Mutations in an antibody Fv modelled against a carrier domain-containing protein

A tryptophan in a loop, flanked by acidic residues and lying near a hydrophobic patch, is the most distinctive feature of this site on a carrier domain-containing protein from Pseudomonadota. All structures and effects on binding described here are computed, not measured, and may be mistaken.

Target sequence: MENETMKTIETLCALIQDNLLSQHQGAQLTVTPETALLEEGWLDSLTIMSIVTAVEQEFAIAFPENKIVAASFRTPAALWAVVEAGLAATV

Starting Fv: VH: QVQLQQSGPELVRPGASVKISCKASGYSLTNVHVNWVKQRPGQGLEWIGWIFAFLDEEKYNEKFKGKATLTVDKSSSTAFMQLSSLTSEDSAVYFCATTGSGVIVYWGQGTTVTVSS VL: DIVMTQAAFSNPVTLGTSASISCRSSKSVVKSDGSIQLYWYLQRPGQSPQLLIYRGSNRFSGVPDRFSGSGSGTDFALRISRVEAEDVGVYYCGQSLERPLTFGTGTKLELK

Structure prediction before any mutation:
Amino acid sequence: MENETMKTIETLCALIQDNLLSQHQGAQLTVTPETALLEEGWLDSLTIMSIVTAVEQEFAIAFPENKIVAASFRTPAALWAVVEAGLAATV
Amino acid sequence: QVQLQQSGPELVRPGASVKISCKASGYSLTNVHVNWVKQRPGQGLEWIGWIFAFLDEEKYNEKFKGKATLTVDKSSSTAFMQLSSLTSEDSAVYFCATTGSGVIVYWGQGTTVTVSS
Amino acid sequence: DIVMTQAAFSNPVTLGTSASISCRSSKSVVKSDGSIQLYWYLQRPGQSPQLLIYRGSNRFSGVPDRFSGSGSGTDFALRISRVEAEDVGVYYCGQSLERPLTFGTGTKLELK
């Protein structure tokens, strides 16, 4: 059995956090499943696409273009639902 | 350098509507959160809401629902705020502003709206 | 809504001395992760607001080190050491813990 990277919401939160912190020197940000990414104004179009790319690479899924919508990016929990659907499709 | 340019001052009658524009030099306002803020003397700053056209999402302060409508014209990359049913309480300076690092950082020069009979 | 309270005026200051501007919120503006959701802006006469301090104590790029933010919970202060003529204006605190975003009514800094 291959020891894969843990495919968990905590992995997603860390991926999002690393993406946001790399863009904002001196930022203090801890990303949790409930972090209001969209409402708090952390996201612009380039950051969203960077996160999508990182998600595809980390979880080995194809992110559906029709899920690049506000509902998917409100919180990491909402984004996780899209990731979970992608993981189920690859089984 | 980020510069936000707003449309010029407006003198309007009670009951009318006004539409204020905001345009950034060097990038499209469809790709970022655009905030709108009201300033009256002695009242400080009031957040009206934001629009993020990339995801077709907007959020309003409840106090401004029905008063303000936020849009972005994607073809011109210009943000707009329409104020409806104007009263003297709407006389103010209105700013557009964009965020950096989750913080409102870049402000337009302001648009003065004067409502008089 | 979180109410941000500021006095309308600071005591007039002599150039080169220090000033302190206070801000109080009606509830804590500190997130569970410890980050402070409090911001300071300066609006000079005839200008739009400009960001000075973000997340409690971080100076925005280009802001002189004579500006510093402090405080926790509900009580915050902006300190200006060695006040210069260009520091005259209205200082606003604001919070981003909850929507709607709210600001204080502003504190005017005046020179003697």

Heavy- and light-chain residues carry the prefixes H: and L:, and residues without a prefix belong to the target. Numbering is sequential along each chain. Each mutant is compared with the parent sequence, meaning the best design up to that point.

The first mutant combines H:Leu55 to Tyr with H:Ser101 to His. The leucine, in CDR-H2, rests against Leu38, Ile48, Ile68, Val69 and Ala70, while the serine, in CDR-H3, hydrogen-bonds to His24. This mutant is expected to be a much weaker binder and is set aside. No reliable binding geometry emerges. Tyrosine may be too large for the hydrophobic patch, but either mutation could be responsible.

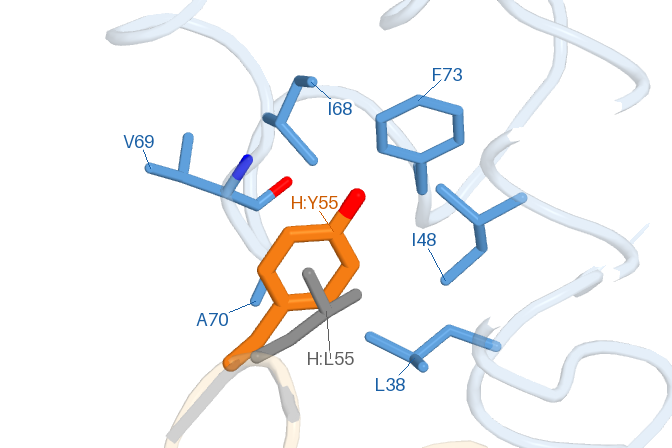
H:Leu55 to Tyr is overlaid on the parent pose near Leu38, Ile48 and Ile68, with the old side chain gray, the new one orange and target residues blue. Throughout, dashed lines are the polar contacts of just the one model drawn; the discussion ignores those that don't recur across predictions.

H:Phe54 to Tyr adds a hydroxyl to a CDR-H2 ring that lies against Ser45 and Ile48. The modelled interaction is essentially unchanged, and phenylalanine stays. Tyrosine covers the same residues, suggesting that the ring does the work. Elsewhere, H:Ser101 gains a backbone hydrogen bond with His24, and H:Asn31 loses its side-chain bond to Ser45.

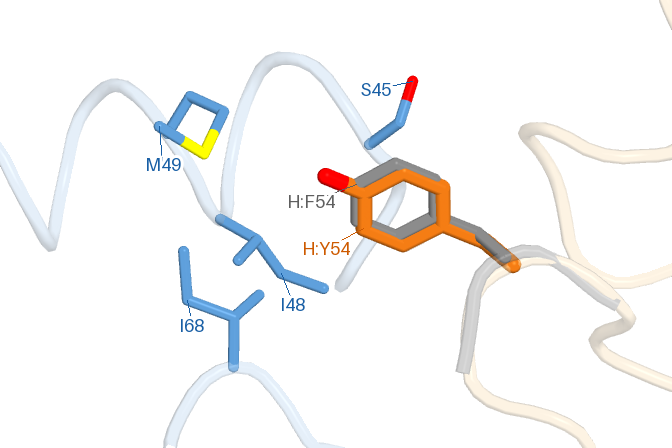
H:Phe54 to Tyr is shown with Ser45, Ile48, Met49 and Ile68.

H:Glu57 to Ala shortens a CDR-H2 side chain that contacts Leu38 and Ala70 and forms a salt bridge with Arg74. The mutant outperforms in silico and becomes the parent sequence. Alanine only grazes Leu38 and Ala70, and the salt bridge is gone. Holding a carboxylate beside nonpolar residues may cost more than the ion pair returns.

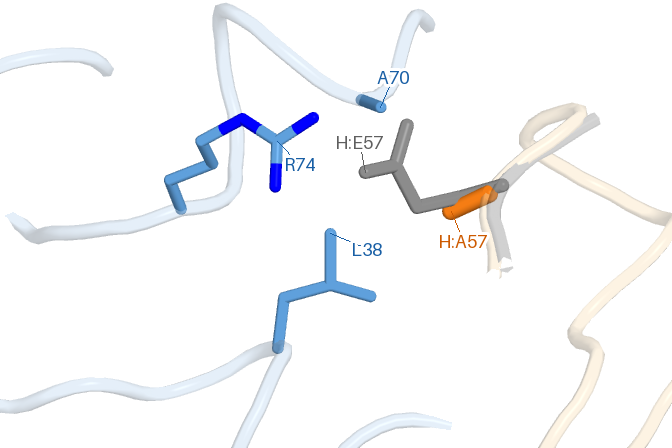
H:Glu57 to Ala is shown with Leu38, Ala70 and Arg74.

H:Phe52 to Tyr is paired with L:Ser35 to Asp. The CDR-H2 phenylalanine sits among Leu38, Leu43, Asp44 and Ile48, and the CDR-L1 serine touches Gln28. The pair is computed to be highly unfavorable and is dropped. Both new residues keep those contacts, and tyrosine adds hydrogen bonds to the backbone of Leu43 and Ser45, but H:His33 loses its bond to Leu43. Burying a hydroxyl, or bringing an aspartate toward an acidic target, could account for the loss.

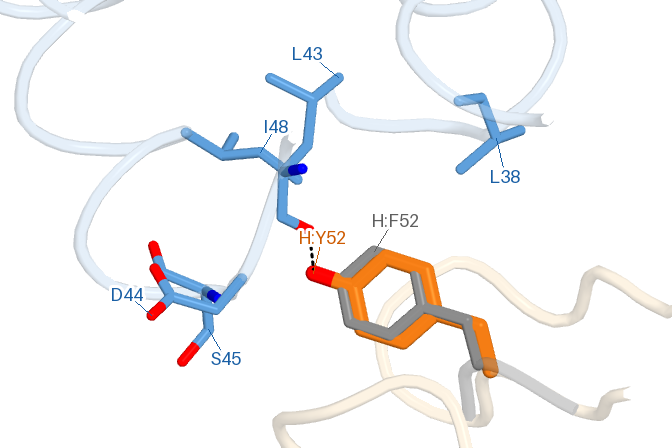
H:Phe52 to Tyr appears among Leu38, Leu43, Asp44, Ser45 and Ile48.

H:Gly102 to Ala places a methyl group at a CDR-H3 position that only brushes Glu40, Gly41 and Trp42. The mutant performs on a par with the parent sequence in silico and is not adopted. Alanine settles against Trp42, but this small nonpolar contact seems to add little.

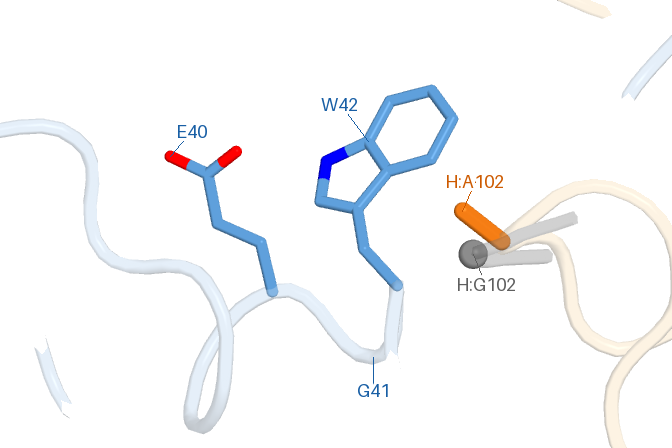
H:Gly102 to Ala is shown beside Glu40, Gly41 and Trp42.

In CDR-H1, H:Asn31 to Tyr replaces a residue that hydrogen-bonds to Ser45 through both backbone and side chain. The modelled interaction gets weaker, so asparagine is retained. Tyrosine preserves the backbone bond and still lies against Ser45, which points to the missing side-chain bond as the likely cost.

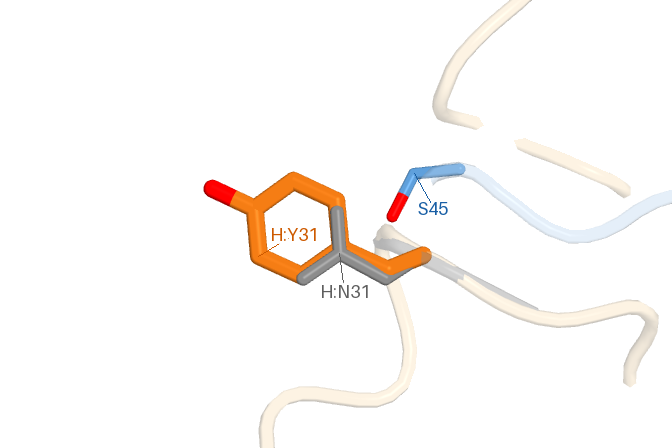
H:Asn31 to Tyr is shown with Ser45.

H:His33 to Ile comes together with H:Phe52 to Leu. The CDR-H1 histidine hydrogen-bonds to the backbone of Leu38 and Leu43 and touches Gly41, while the phenylalanine contacts the same leucines, Asp44 and Ile48. This mutant underperforms badly in silico and is discarded. Isoleucine still meets Gly41 but cannot make the hydrogen bonds, leucine scarcely reaches Leu38, Leu43 and Ile48, and H:Ser101 loses its bond to His24. Lost polar anchoring and looser packing may both contribute.

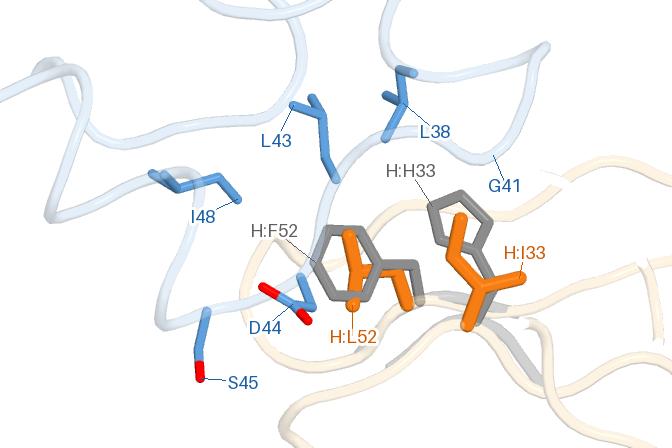
H:Phe52 to Leu and H:His33 to Ile appear with Leu38, Gly41, Leu43 and Ile48.

H:Phe52 to Gly and L:Arg55 to Ser respectively remove the ring beside Leu38, Leu43, Asp44 and Ile48 and shorten a CDR-L2 side chain lying against Trp42. A far weaker binder is expected, and neither mutation is kept. The Fv cannot be placed on the target with confidence, plausibly because packing is stripped from separate parts of the site.

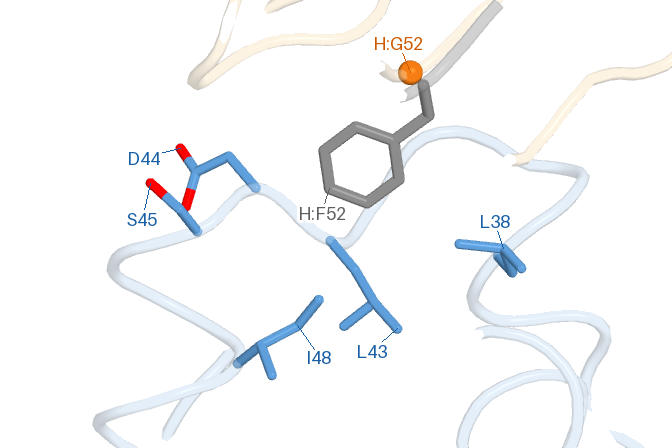
H:Phe52 to Gly is shown with Leu38, Leu43, Asp44 and Ile48.

H:Leu55 to Arg alters the residue that now contacts Ile48, Ile68, Val69 and Ala70. The mutation is computed to be strongly unfavorable, and leucine remains. There is no dependable model of the complex, but a long, charged side chain is probably a poor match for this nonpolar surface.

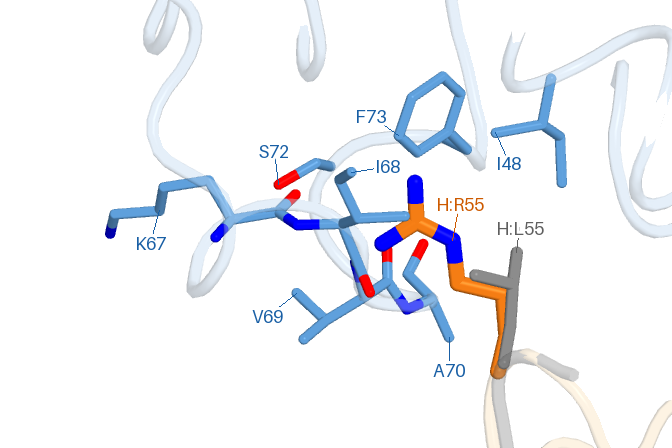
H:Leu55 to Arg is overlaid on the parent pose near Ile48, Lys67, Ile68, Val69 and Ala70.

H:His33 to Gln is combined with H:Gly102 to Ala. The histidine bonds to the Leu38 and Leu43 backbone and touches Gly41, and the glycine skims Glu40, Gly41 and Trp42. The modelled interaction gets stronger, and both mutations enter the parent sequence. Glutamine keeps only the bond to Leu38, while alanine leans on Trp42. Because the alanine alone is neutral, the gain probably depends on glutamine, alone or in concert with it, although its sparser contacts do not explain why.

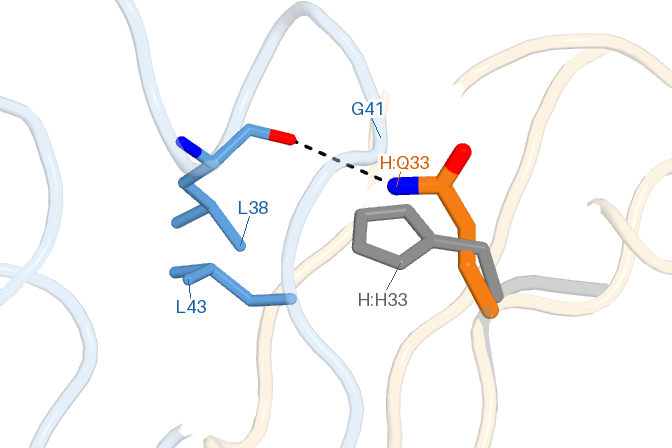
H:His33 to Gln appears with Leu38, Gly41 and Leu43.

H:Gln33 to Arg and H:Ala102 to Gly revisit these contacts with the Leu38 backbone and Trp42. The mutant underperforms in silico, leaving the parent sequence as it is. Arginine bonds to the backbone of Leu38 and Glu39, glycine loses touch with Trp42, and L:Arg99 trades its bond to the Glu39 backbone for a salt bridge with that residue. The added bulk and charge may unsettle this region, though the mutations are not separated here.

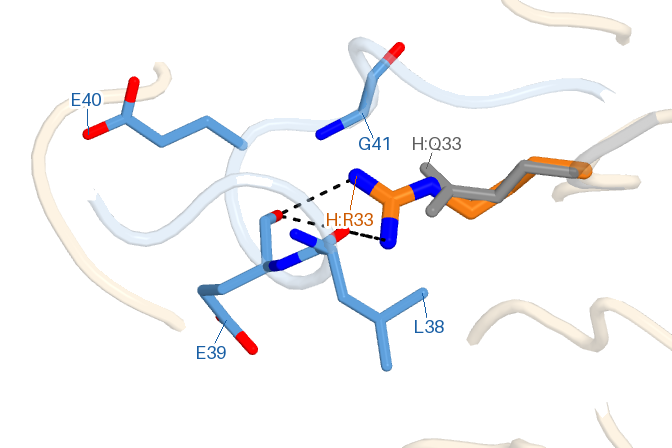
H:Gln33 to Arg is shown with Leu38, Glu39, Glu40 and Gly41.

H:Phe54 to Val substitutes a small branched side chain for the ring that currently covers Ser45, Ile48 and Ile68. The result is expected to be a weaker binder and is not carried forward. Valine hardly reaches Ser45 and Ile48, and a new backbone hydrogen bond between H:Asn31 and Ser45 does not appear to compensate. Since tyrosine is tolerated, the position probably needs the reach of an aromatic ring.

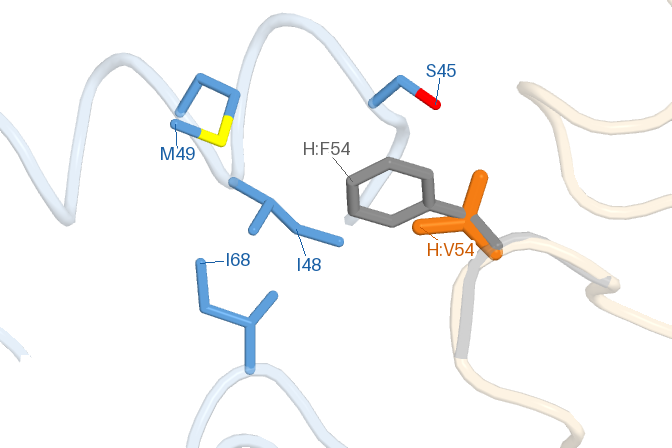
H:Phe54 to Val is shown with Ser45, Ile48, Met49 and Ile68.

H:Gly100 to Gln adds a side chain at a CDR-H3 position with no persistent target contact. The mutation is computed to be favorable and joins the parent sequence. Glutamine makes no lasting contact either, although H:Ala57 now rests against Leu38. An indirect effect on loop shape is possible, but the contacts leave the cause open.

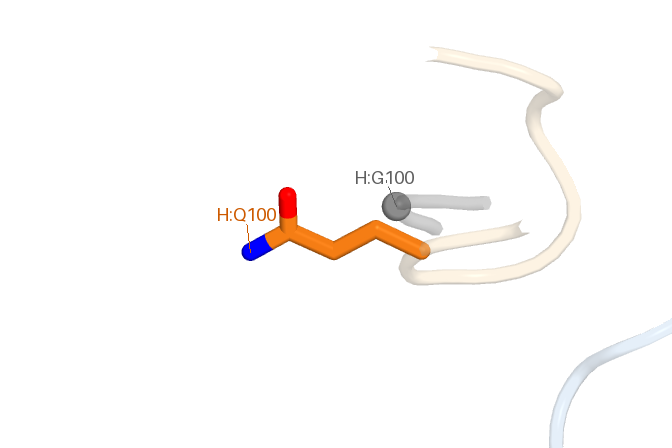
H:Gly100 to Gln is shown with no target residue near enough to draw.

H:Phe52 to Trp, at the contact with Leu38, Leu43, Asp44 and Ile48, is accompanied by L:Ser35 to Asp, next to Gln28. The modelled interaction gets much weaker, and the pair is rejected. No convincing bound arrangement is found. The indole may be too bulky, but the aspartate also features in the mutant carrying H:Phe52 to Tyr and could explain both losses.

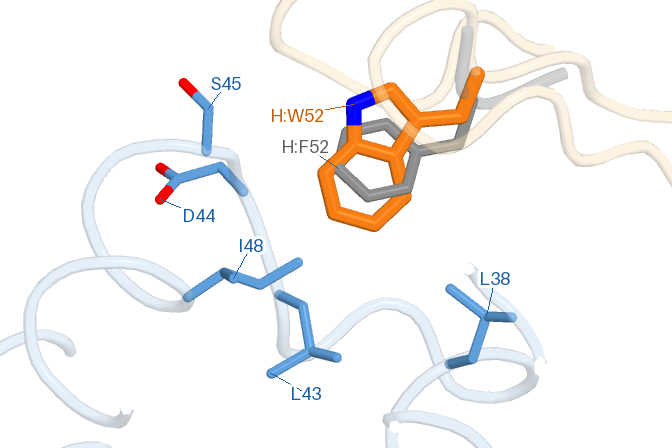
H:Phe52 to Trp appears with Leu38, Leu43, Asp44 and Ile48.

H:Ser101 to Gly and H:Ala102 to Gly remove neighboring side chains that touch Trp42. The serine also hydrogen-bonds to His24, and the alanine backbone bonds to that of Gly41. The mutant is expected to bind about as well as the parent sequence, which is retained. The Gly41 bond survives while the His24 bond and most contact with Trp42 disappear, suggesting that these side chains contribute little.

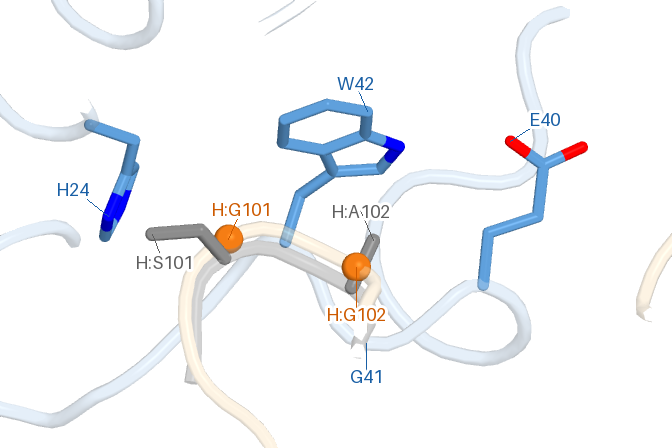
H:Ser101 to Gly and H:Ala102 to Gly are shown with His24, Glu40, Gly41 and Trp42.

The best design overall carries H:His33 to Gln, H:Glu57 to Ala, H:Gly100 to Gln and H:Gly102 to Ala, with an unchanged light chain. It is expected to be a much stronger binder than the starting Fv, and its interface is modelled with confidence.

Final Fv: VH: QVQLQQSGPELVRPGASVKISCKASGYSLTNVQVNWVKQRPGQGLEWIGWIFAFLDAEKYNEKFKGKATLTVDKSSSTAFMQLSSLTSEDSAVYFCATTQSAVIVYWGQGTTVTVSS VL: DIVMTQAAFSNPVTLGTSASISCRSSKSVVKSDGSIQLYWYLQRPGQSPQLLIYRGSNRFSGVPDRFSGSGSGTDFALRISRVEAEDVGVYYCGQSLERPLTFGTGTKLELK

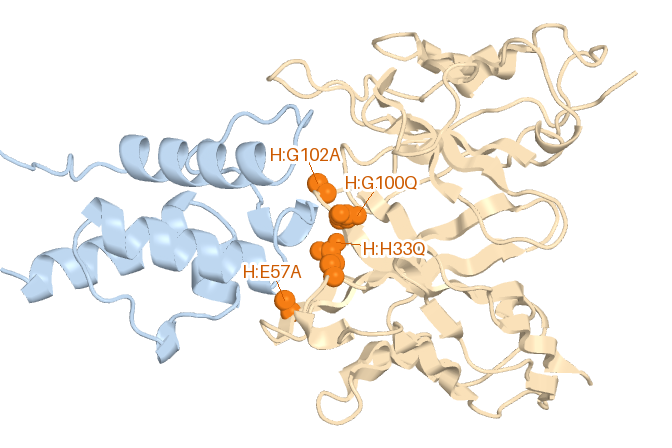
The final complex is shown with the target pale blue, the binder pale orange and the side chains that differ from the start as orange spheres.

The predictions favor a hydrophobic CDR-H2 over the patch around Leu38, Ile48 and Ile68, with an aromatic ring at H:54, leucine at H:55 and alanine in preference to glutamate at H:57. Phenylalanine is the safest choice at H:52, where every replacement fares poorly, though always alongside another mutation. In CDR-H1 they favor neutral amides, with H:Asn31 bonding to Ser45 and H:Gln33, adopted together with H:Ala102, bonding to the Leu38 backbone. CDR-H3 does better with glutamine than glycine at H:100, and small residues suffice at H:101 and H:102.

Other modelled contacts are not tested individually: H:Trp50 meets Leu38 and Glu39, L:Arg55 lies against Trp42, and the basic H:Lys59, L:Arg99 and L:Lys31 engage the acidic edge at Glu39 and Glu40. The predictions argue against arginine at H:55 and probably H:33, a short side chain at H:54 and tyrosine at H:31, and against assuming that an extra hydrogen bond or salt bridge will help.